A methionine on a β-strand of Staphylococcus immunodominant antigen B marks the site where a 67-residue helical minibinder rests its first helix. All structures and binding effects here come from computation, and none has been checked by experiment.

Target: MKKFAKAMVVGGITLGTVLGFNVTEHNGVSNEAHAQTQTSQGYHYHYQGYTKSGGEFVLNHTFYKALKAGNVTFNGIKVNDQYQNGTSTTTKYDQTFNQVKGNTAAMIDFKVAPKKVSLEQVKDVYGDHYQYQQPLSKKQADKTEGLYGYTVGKGHITFHVTDGYVDHVTVS

Starting binder: MKKLSFSEKIQFLDTVKYSFKSLDDVPPPEEFEEVYREFKKGKSEELEKKFEKLLKKVEKIIREKLQ

Computed backbone of the complex, before any changes:
Amino acid sequence: MKKFAKAMVVGGITLGTVLGFNVTEHNGVSNEAHAQTQTSQGYHYHYQGYTKSGGEFVLNHTFYKALKAGNVTFNGIKVNDQYQNGTSTTTKYDQTFNQVKGNTAAMIDFKVAPKKVSLEQVKDVYGDHYQYQQPLSKKQADKTEGLYGYTVGKGHITFHVTDGYVDHVTVS
Amino acid sequence: MKKLSFSEKIQFLDTVKYSFKSLDDVPPPEEFEEVYREFKKGKSEELEKKFEKLLKKVEKIIREKLQ
């Protein structure tokens, strides 16, 4: 019997974790990592500049900890899905920020350099508890292609993977 | 249908956007661009209902294509 999460692709297969209705069965408060509240001094990461010629910073231990704490800033804009009160989209350098208000945004979308960040490196840093989405056009998953989403404490990051390498990243 | 989290909505919309560009003759639902634009701007009346309609249409297309 196929899981409900698979219903939409093969008679009900989910779009991976997007329909998390059945797969998680949780009420969506599965973000328990956010309970780390005594770390008011939490880690911070301030990225500056363009991303399409690089991208290795997403593998950096300090970036990971800052993401976990909800304290990542890109070119002066702090990004976390707690900042869902903005109403505009803006581009700074080669990054697109959404739901922007002042110096906060709910999400950022950016390209990275080809073949700089491999899926294996992502798994080494972020672990094996990802939410995978295969391309909708495929009947069978090729795990070297697709979206790998991670919840990391207060932060979320999705890696867009083609041929085993990240070409695009979303942070929220 | 249960309400998707913000990150789950992002992942769904990104999946639709990037997956359908690999399909030669199957366009995404016409509602996709409106929902995606409104989601990125963070404000729209009845966005949740529009999202649910989009999700059902995407499911139908996938079922028909993969059946």

Each round mutates the reference, the best binder so far. Residues belong to the binder unless marked as the target's.

## Round 1: positions 7, 15, 16

Mutating serine 7 to tyrosine, threonine 15 to serine and valine 16 to alanine lowers predicted affinity. Originally, Ser7 meets target His156, Thr15 meets target Gln133 and Leu136, and Val16 grazes that leucine. The mutant cannot be placed reliably, leaving the cause unclear.

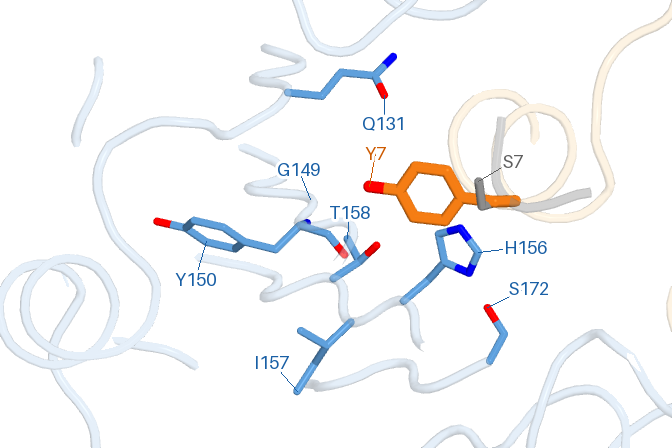
Serine 7 to tyrosine, with the old side chain gray, the new one orange and target residues, including Gln131 and His156, blue. Here and below, any dashes link polar atoms that lie close in one sampled model; only those that persist from model to model count as bonds in the text.

## Round 2: positions 7, 11, 18

Serine 7 to tyrosine, glutamine 11 to tryptophan and tyrosine 18 to glutamate give a far better predicted binder, which becomes the reference. Gln11 hydrogen-bonds to the backbone of target Gln131; Trp11 instead spreads over target Phe21, Gln131 to Gln133, Leu147 to Gly149 and Thr158. Glycine's missing side chain plausibly leaves room for the broad ring. Glu18 adds a hydrogen bond to target His160, while Tyr7 stays against target His156. No mutation can be credited alone.

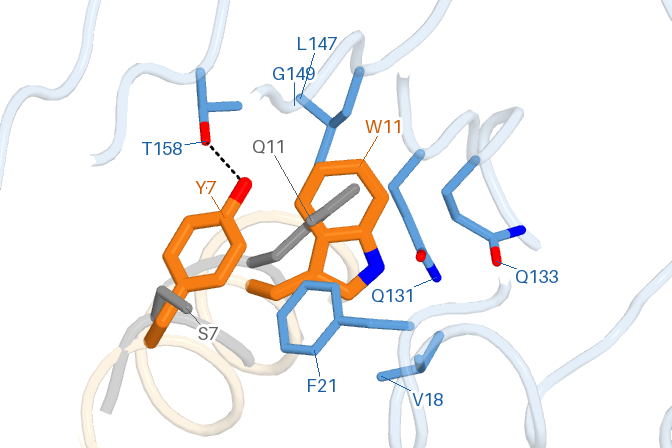
Glutamine 11 to tryptophan and serine 7 to tyrosine, with target Gln131, Leu147 and Gly149.

## Round 3: positions 14, 19, 38

With aspartate 14 to methionine, serine 19 to alanine and glutamate 38 to lysine, the design outperforms the reference in silico and replaces it. Met14 trades aspartate's hydrogen bond to target Thr170 for packing against target Thr158 and Thr170, whose methyl groups may suit it. Ala19 stays against target Leu136, bonded backbone to backbone. Position 38 makes no lasting contact either way.

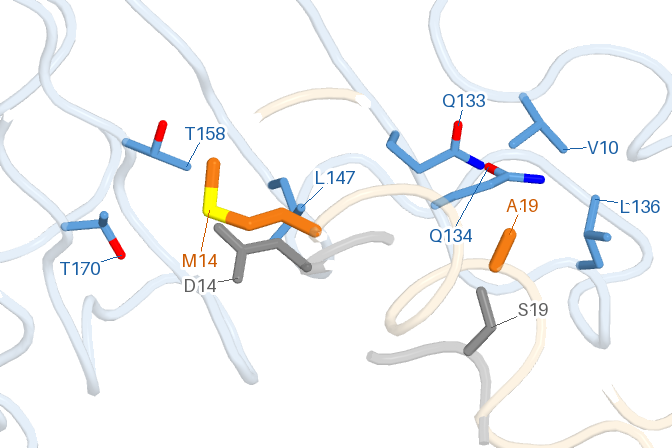
Serine 19 to alanine and aspartate 14 to methionine, with target Leu136, Thr158 and Thr170.

## Round 4: positions 8, 18, 63

Glutamate 8 to asparagine, glutamate 18 to aspartate and arginine 63 to proline are predicted to weaken binding greatly. Asn8 gains target Val18, but Asp18 only skims the target's Pro135 loop, where Glu18 nestles. Pro63, away from the target, may also disrupt the third helix.

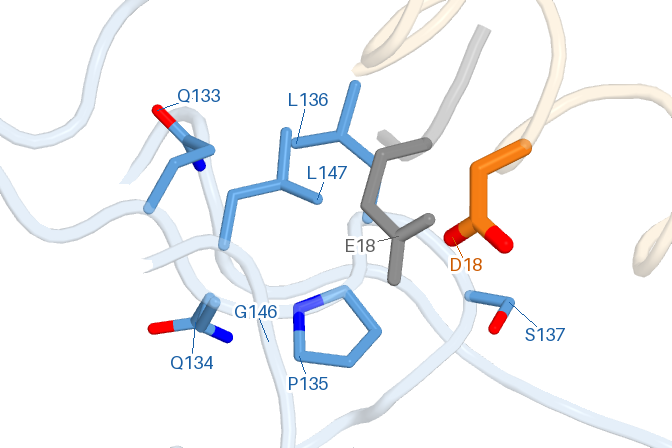
Glutamate 18 to aspartate, with target Gln133, Pro135 and Leu147.

## Round 5: position 59

After mutation of glutamate 59 to aspartate, predicted affinity is much lower. Neither residue steadily touches the target, so direct contacts offer no explanation. The binder shifts and Leu23 leaves target Ser137, perhaps because aspartate supports a helix less well.

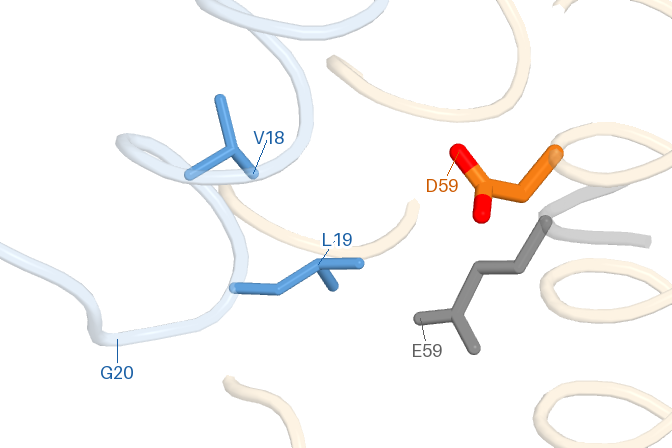
Glutamate 59 to aspartate, with target Val18, Leu19 and Gly20.

## Round 6: positions 41, 43, 63

Lysine 41 to arginine, lysine 43 to isoleucine and arginine 63 to isoleucine make a far poorer predicted binder. Lys41's backbone hydrogen bonds with target Thr87 and Ser88 disappear, as does Lys43's bond to target Gln84, possibly loosening this edge of the interface. Position 63 remains unengaged.

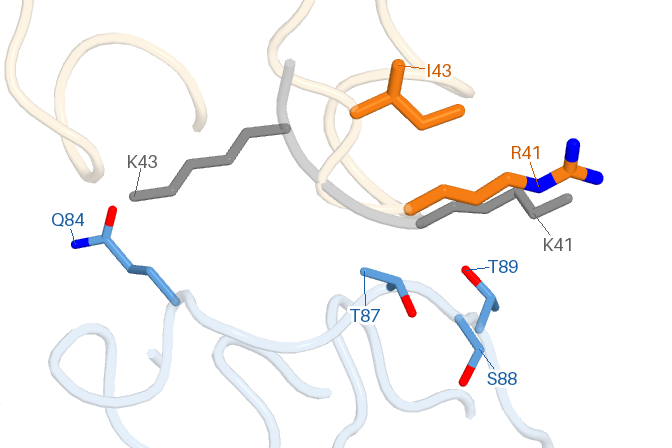
Lysine 41 to arginine and lysine 43 to isoleucine, with target Gln84, Thr87 and Ser88.

## Round 7: positions 41, 62, 66

Changing lysine 41 to leucine, isoleucine 62 to leucine and leucine 66 to arginine is expected to reduce affinity. Leu41 touches target Ser88 without the former backbone bonds, a possible cost. Position 62 moves from target Val10 and Val18 to Met8, and position 66 stays marginal.

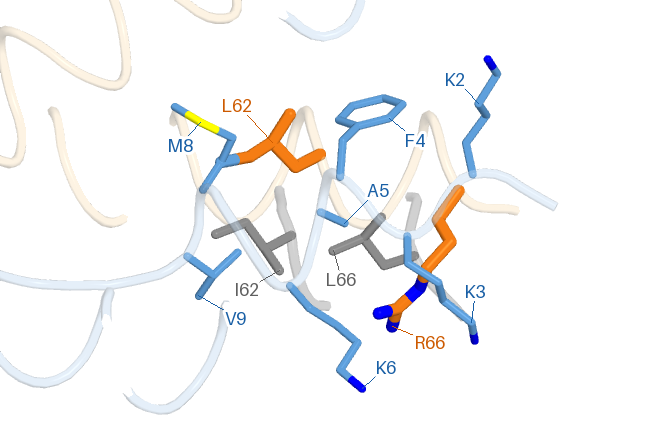
Isoleucine 62 to leucine and leucine 66 to arginine, with target Lys6 and Met8.

## Round 8: position 11

Tryptophan 11 to phenylalanine underperforms by a wide margin in silico. The smaller ring keeps target Gln131, Leu147 and Gly149 and gains target Gln133 and Thr158, but loses target Tyr132. Glu18 also slips off target Gln133 and Pro135, suggesting that the larger ring helps seat the whole helix.

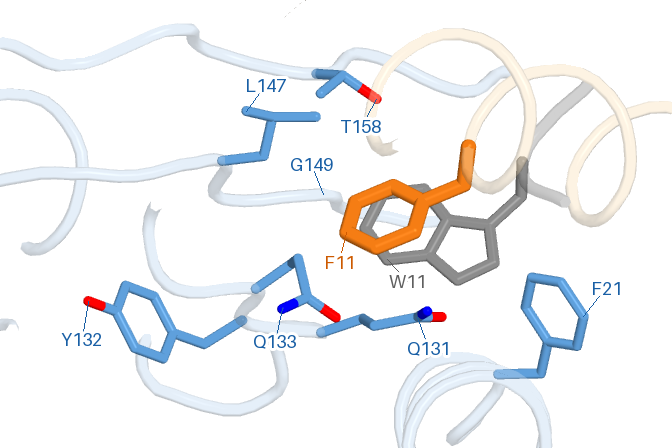
Tryptophan 11 to phenylalanine, with target Tyr132, Leu147 and Gly149.

## Round 9: position 18

Glutamate 18 to aspartate alone sharply lowers predicted affinity. Glu18 lies against target Gln133 to Pro135, Gly146 and Leu147, whereas Asp18 holds none of them. Ala19's backbone bond and Lys21's salt bridge to target Glu145 also go. Since the charge is unchanged, reach or helix preference probably matters.

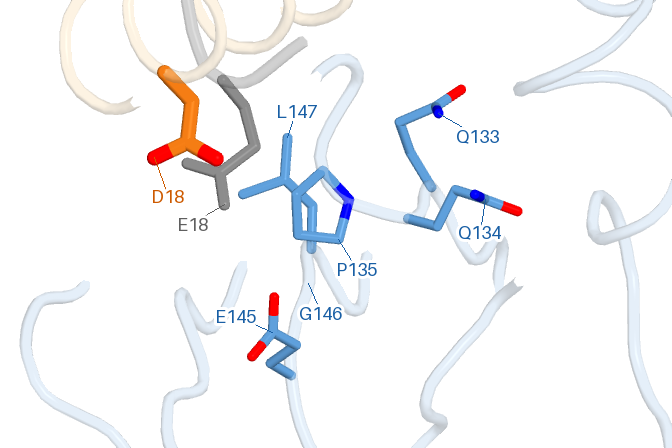
Glutamate 18 to aspartate, with target Pro135, Glu145 and Gly146.

## Round 10: positions 19, 21, 59

Alanine 19 to tyrosine, lysine 21 to tyrosine and glutamate 59 to tryptophan yield a much poorer predicted binder, with no dependable placement. Tyrosine may crowd target Leu136 where Ala19 fits, and cannot reproduce Lys21's salt bridge.

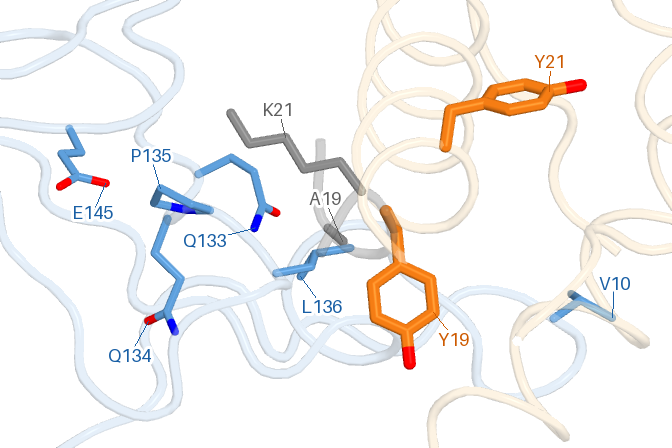
Alanine 19 to tyrosine and lysine 21 to tyrosine, with target Leu136 and Glu145.

## Round 11: position 15

Threonine 15 to serine is predicted to strengthen binding and is carried forward. Ser15 keeps target Gln133 and adds target Leu15 as the binder shifts. Shedding the branching methyl may ease the fit or favor the helix. This mutation also appears in round 1, showing that a group's outcome need not apply to each member.

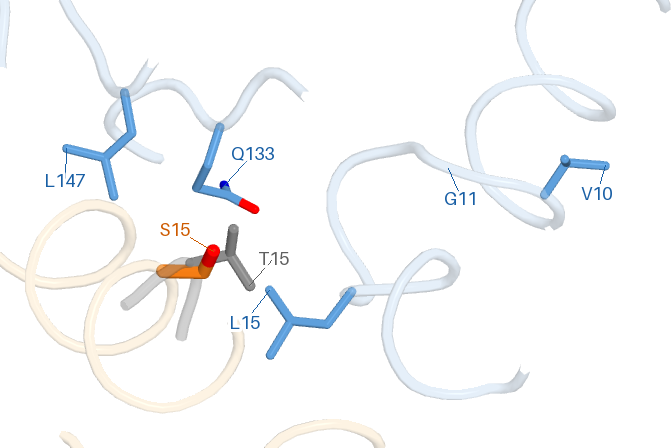
Threonine 15 to serine, with target Leu15 and Gln133.

## Round 12: position 10

Isoleucine 10 to methionine leaves predicted affinity about the same, so isoleucine stays. Both touch target Met107; methionine also reaches target Thr170 and Ser172, a gain perhaps offset by its flexibility.

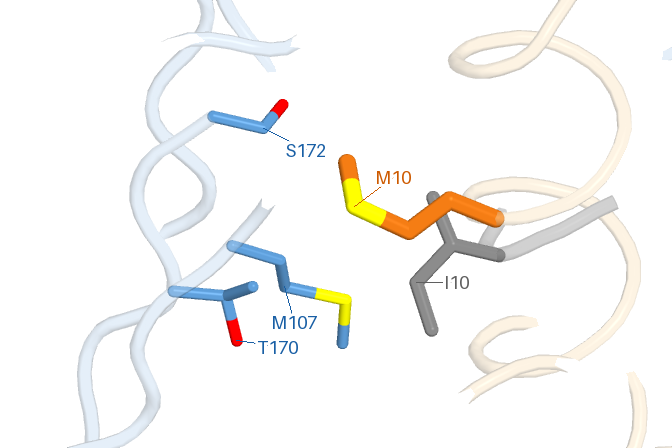
Isoleucine 10 to methionine, with target Met107, Thr170 and Ser172.

## Round 13: positions 6, 19, 21

Phenylalanine 6 to leucine, alanine 19 to glutamate and lysine 21 to glutamine are expected to reduce affinity greatly. The mutant's placement is uncertain. Possible costs include removing Phe6's ring from target Ala106 and Met107, putting a charge beside target Leu136 and losing Lys21's salt bridge.

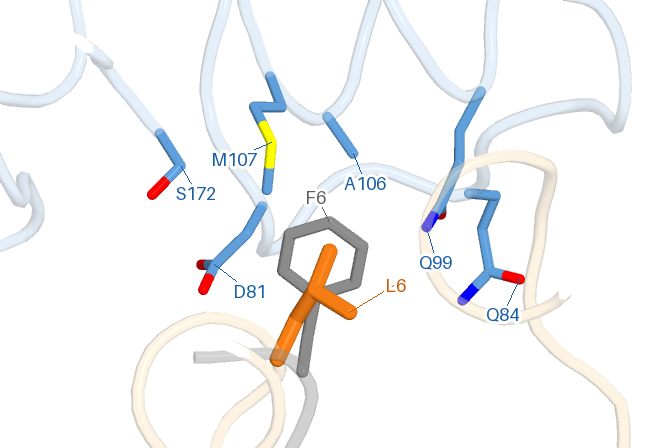
Phenylalanine 6 to leucine, with target Asp81, Gln84, Ala106 and Met107.

## Round 14: position 30

Glutamate 30 to aspartate performs on a par with the reference in silico and is not kept. This loop position has no persistent target contact with either side chain, which may explain the tolerance.

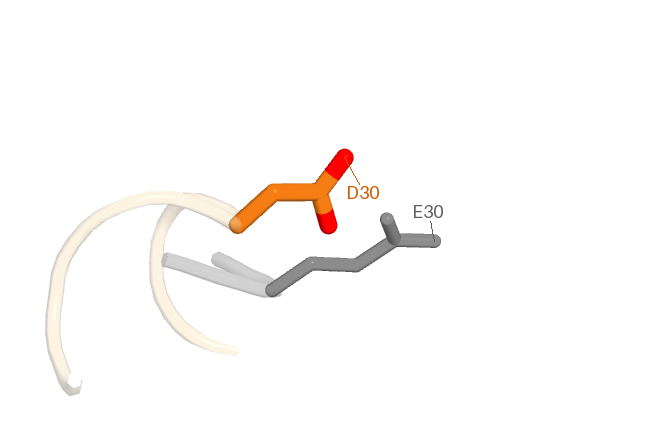
Glutamate 30 to aspartate, with no target residue near enough to draw.

## Round 15: positions 8, 33, 61

The variant with glutamate 8 to lysine, glutamate 33 to aspartate and isoleucine 61 to lysine strongly underperforms in silico. Only Glu8 brushes the target, at Val18, and no replacement makes steady contact. The effect seems indirect: the binder shifts, Trp11 loses target Tyr132 and Lys21's salt bridge breaks.

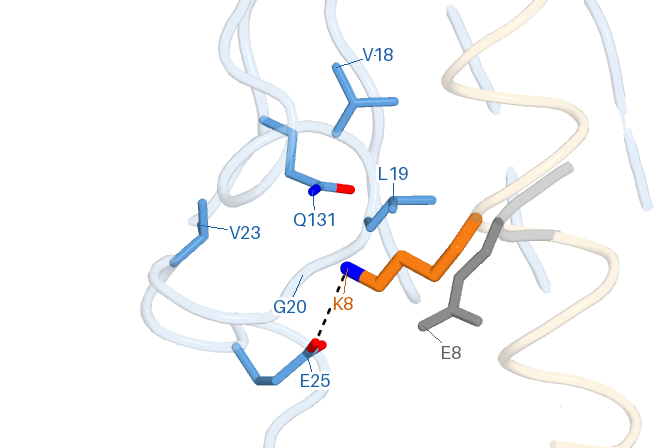
Glutamate 8 to lysine, with target Val18, Val23 and Glu25.

## Round 16: positions 7, 11, 19

With tyrosine 7 to arginine, tryptophan 11 to glutamine and alanine 19 to serine, predicted affinity is far lower. No trustworthy complex emerges. Losing Trp11's broad footprint and its hydrogen bond to target Thr17 is a likely contributor, consistent with round 8; Tyr7's bond to target Gln131 may matter too.

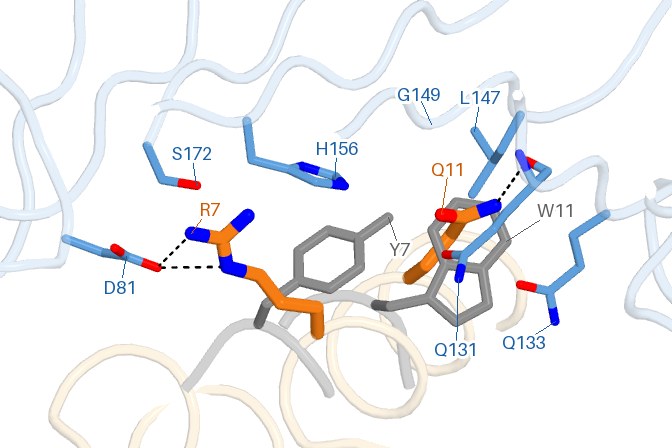
Tryptophan 11 to glutamine and tyrosine 7 to arginine, with target Gln131, Gly149 and His156.

## Round 17: position 8

Glutamate 8 to lysine by itself is predicted to weaken binding severely, so it could account for round 15. Losing a glancing contact with target Val18 hardly explains this. Elsewhere, Phe6 loses target Asp81 to Tyr7, and Trp11 loses target Tyr132, suggesting an indirect effect of the charge reversal.

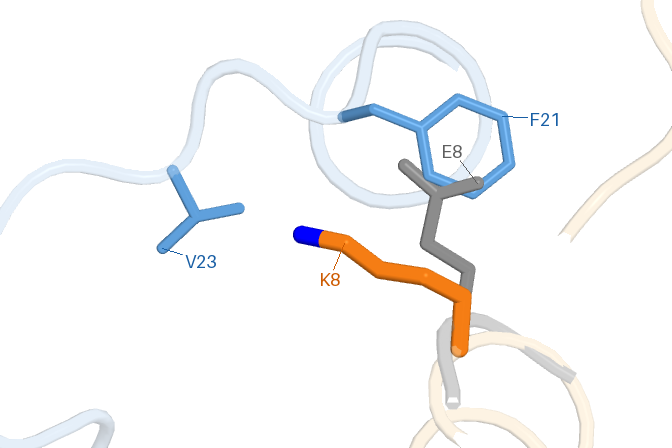
Glutamate 8 to lysine, with target Phe21 and Val23.

## The resulting design

The best design combines the mutations of rounds 2, 3 and 11 and is a far better predicted binder than the start, with a confidently modeled interface.

Final binder: MKKLSFYEKIWFLMSVKEAFKSLDDVPPPEEFEEVYRKFKKGKSEELEKKFEKLLKKVEKIIREKLQ

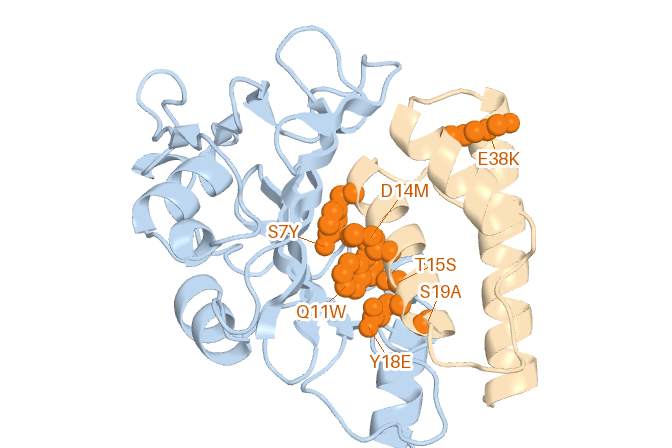
The final complex, with the target pale blue, the binder pale orange and side chains that differ from the start as orange spheres.

## What the target wants

The predictions favor an interface carried by the first helix, with tryptophan at 11 over target Leu147 and Gly149, and glutamate at 18 reaching target Pro135. Serine is preferred to threonine at 15. Hydrophobic Phe6 and Ile10 cover target Met107, Tyr7 meets target Gln131 and His156, and Met14 lies on target Thr158 and Thr170. Small Ala19 fits against target Leu136, positive Lys21 pairs with target Glu145, and residues 39 to 41 add backbone hydrogen bonds, though these contributions are not individually established.

The predictions disfavor shrinking Trp11, shortening Glu18 and, less certainly, placing large residues at 19. Even positions with little direct contact need care: lysine at 8 and aspartate at 59 each sharply lower predicted affinity.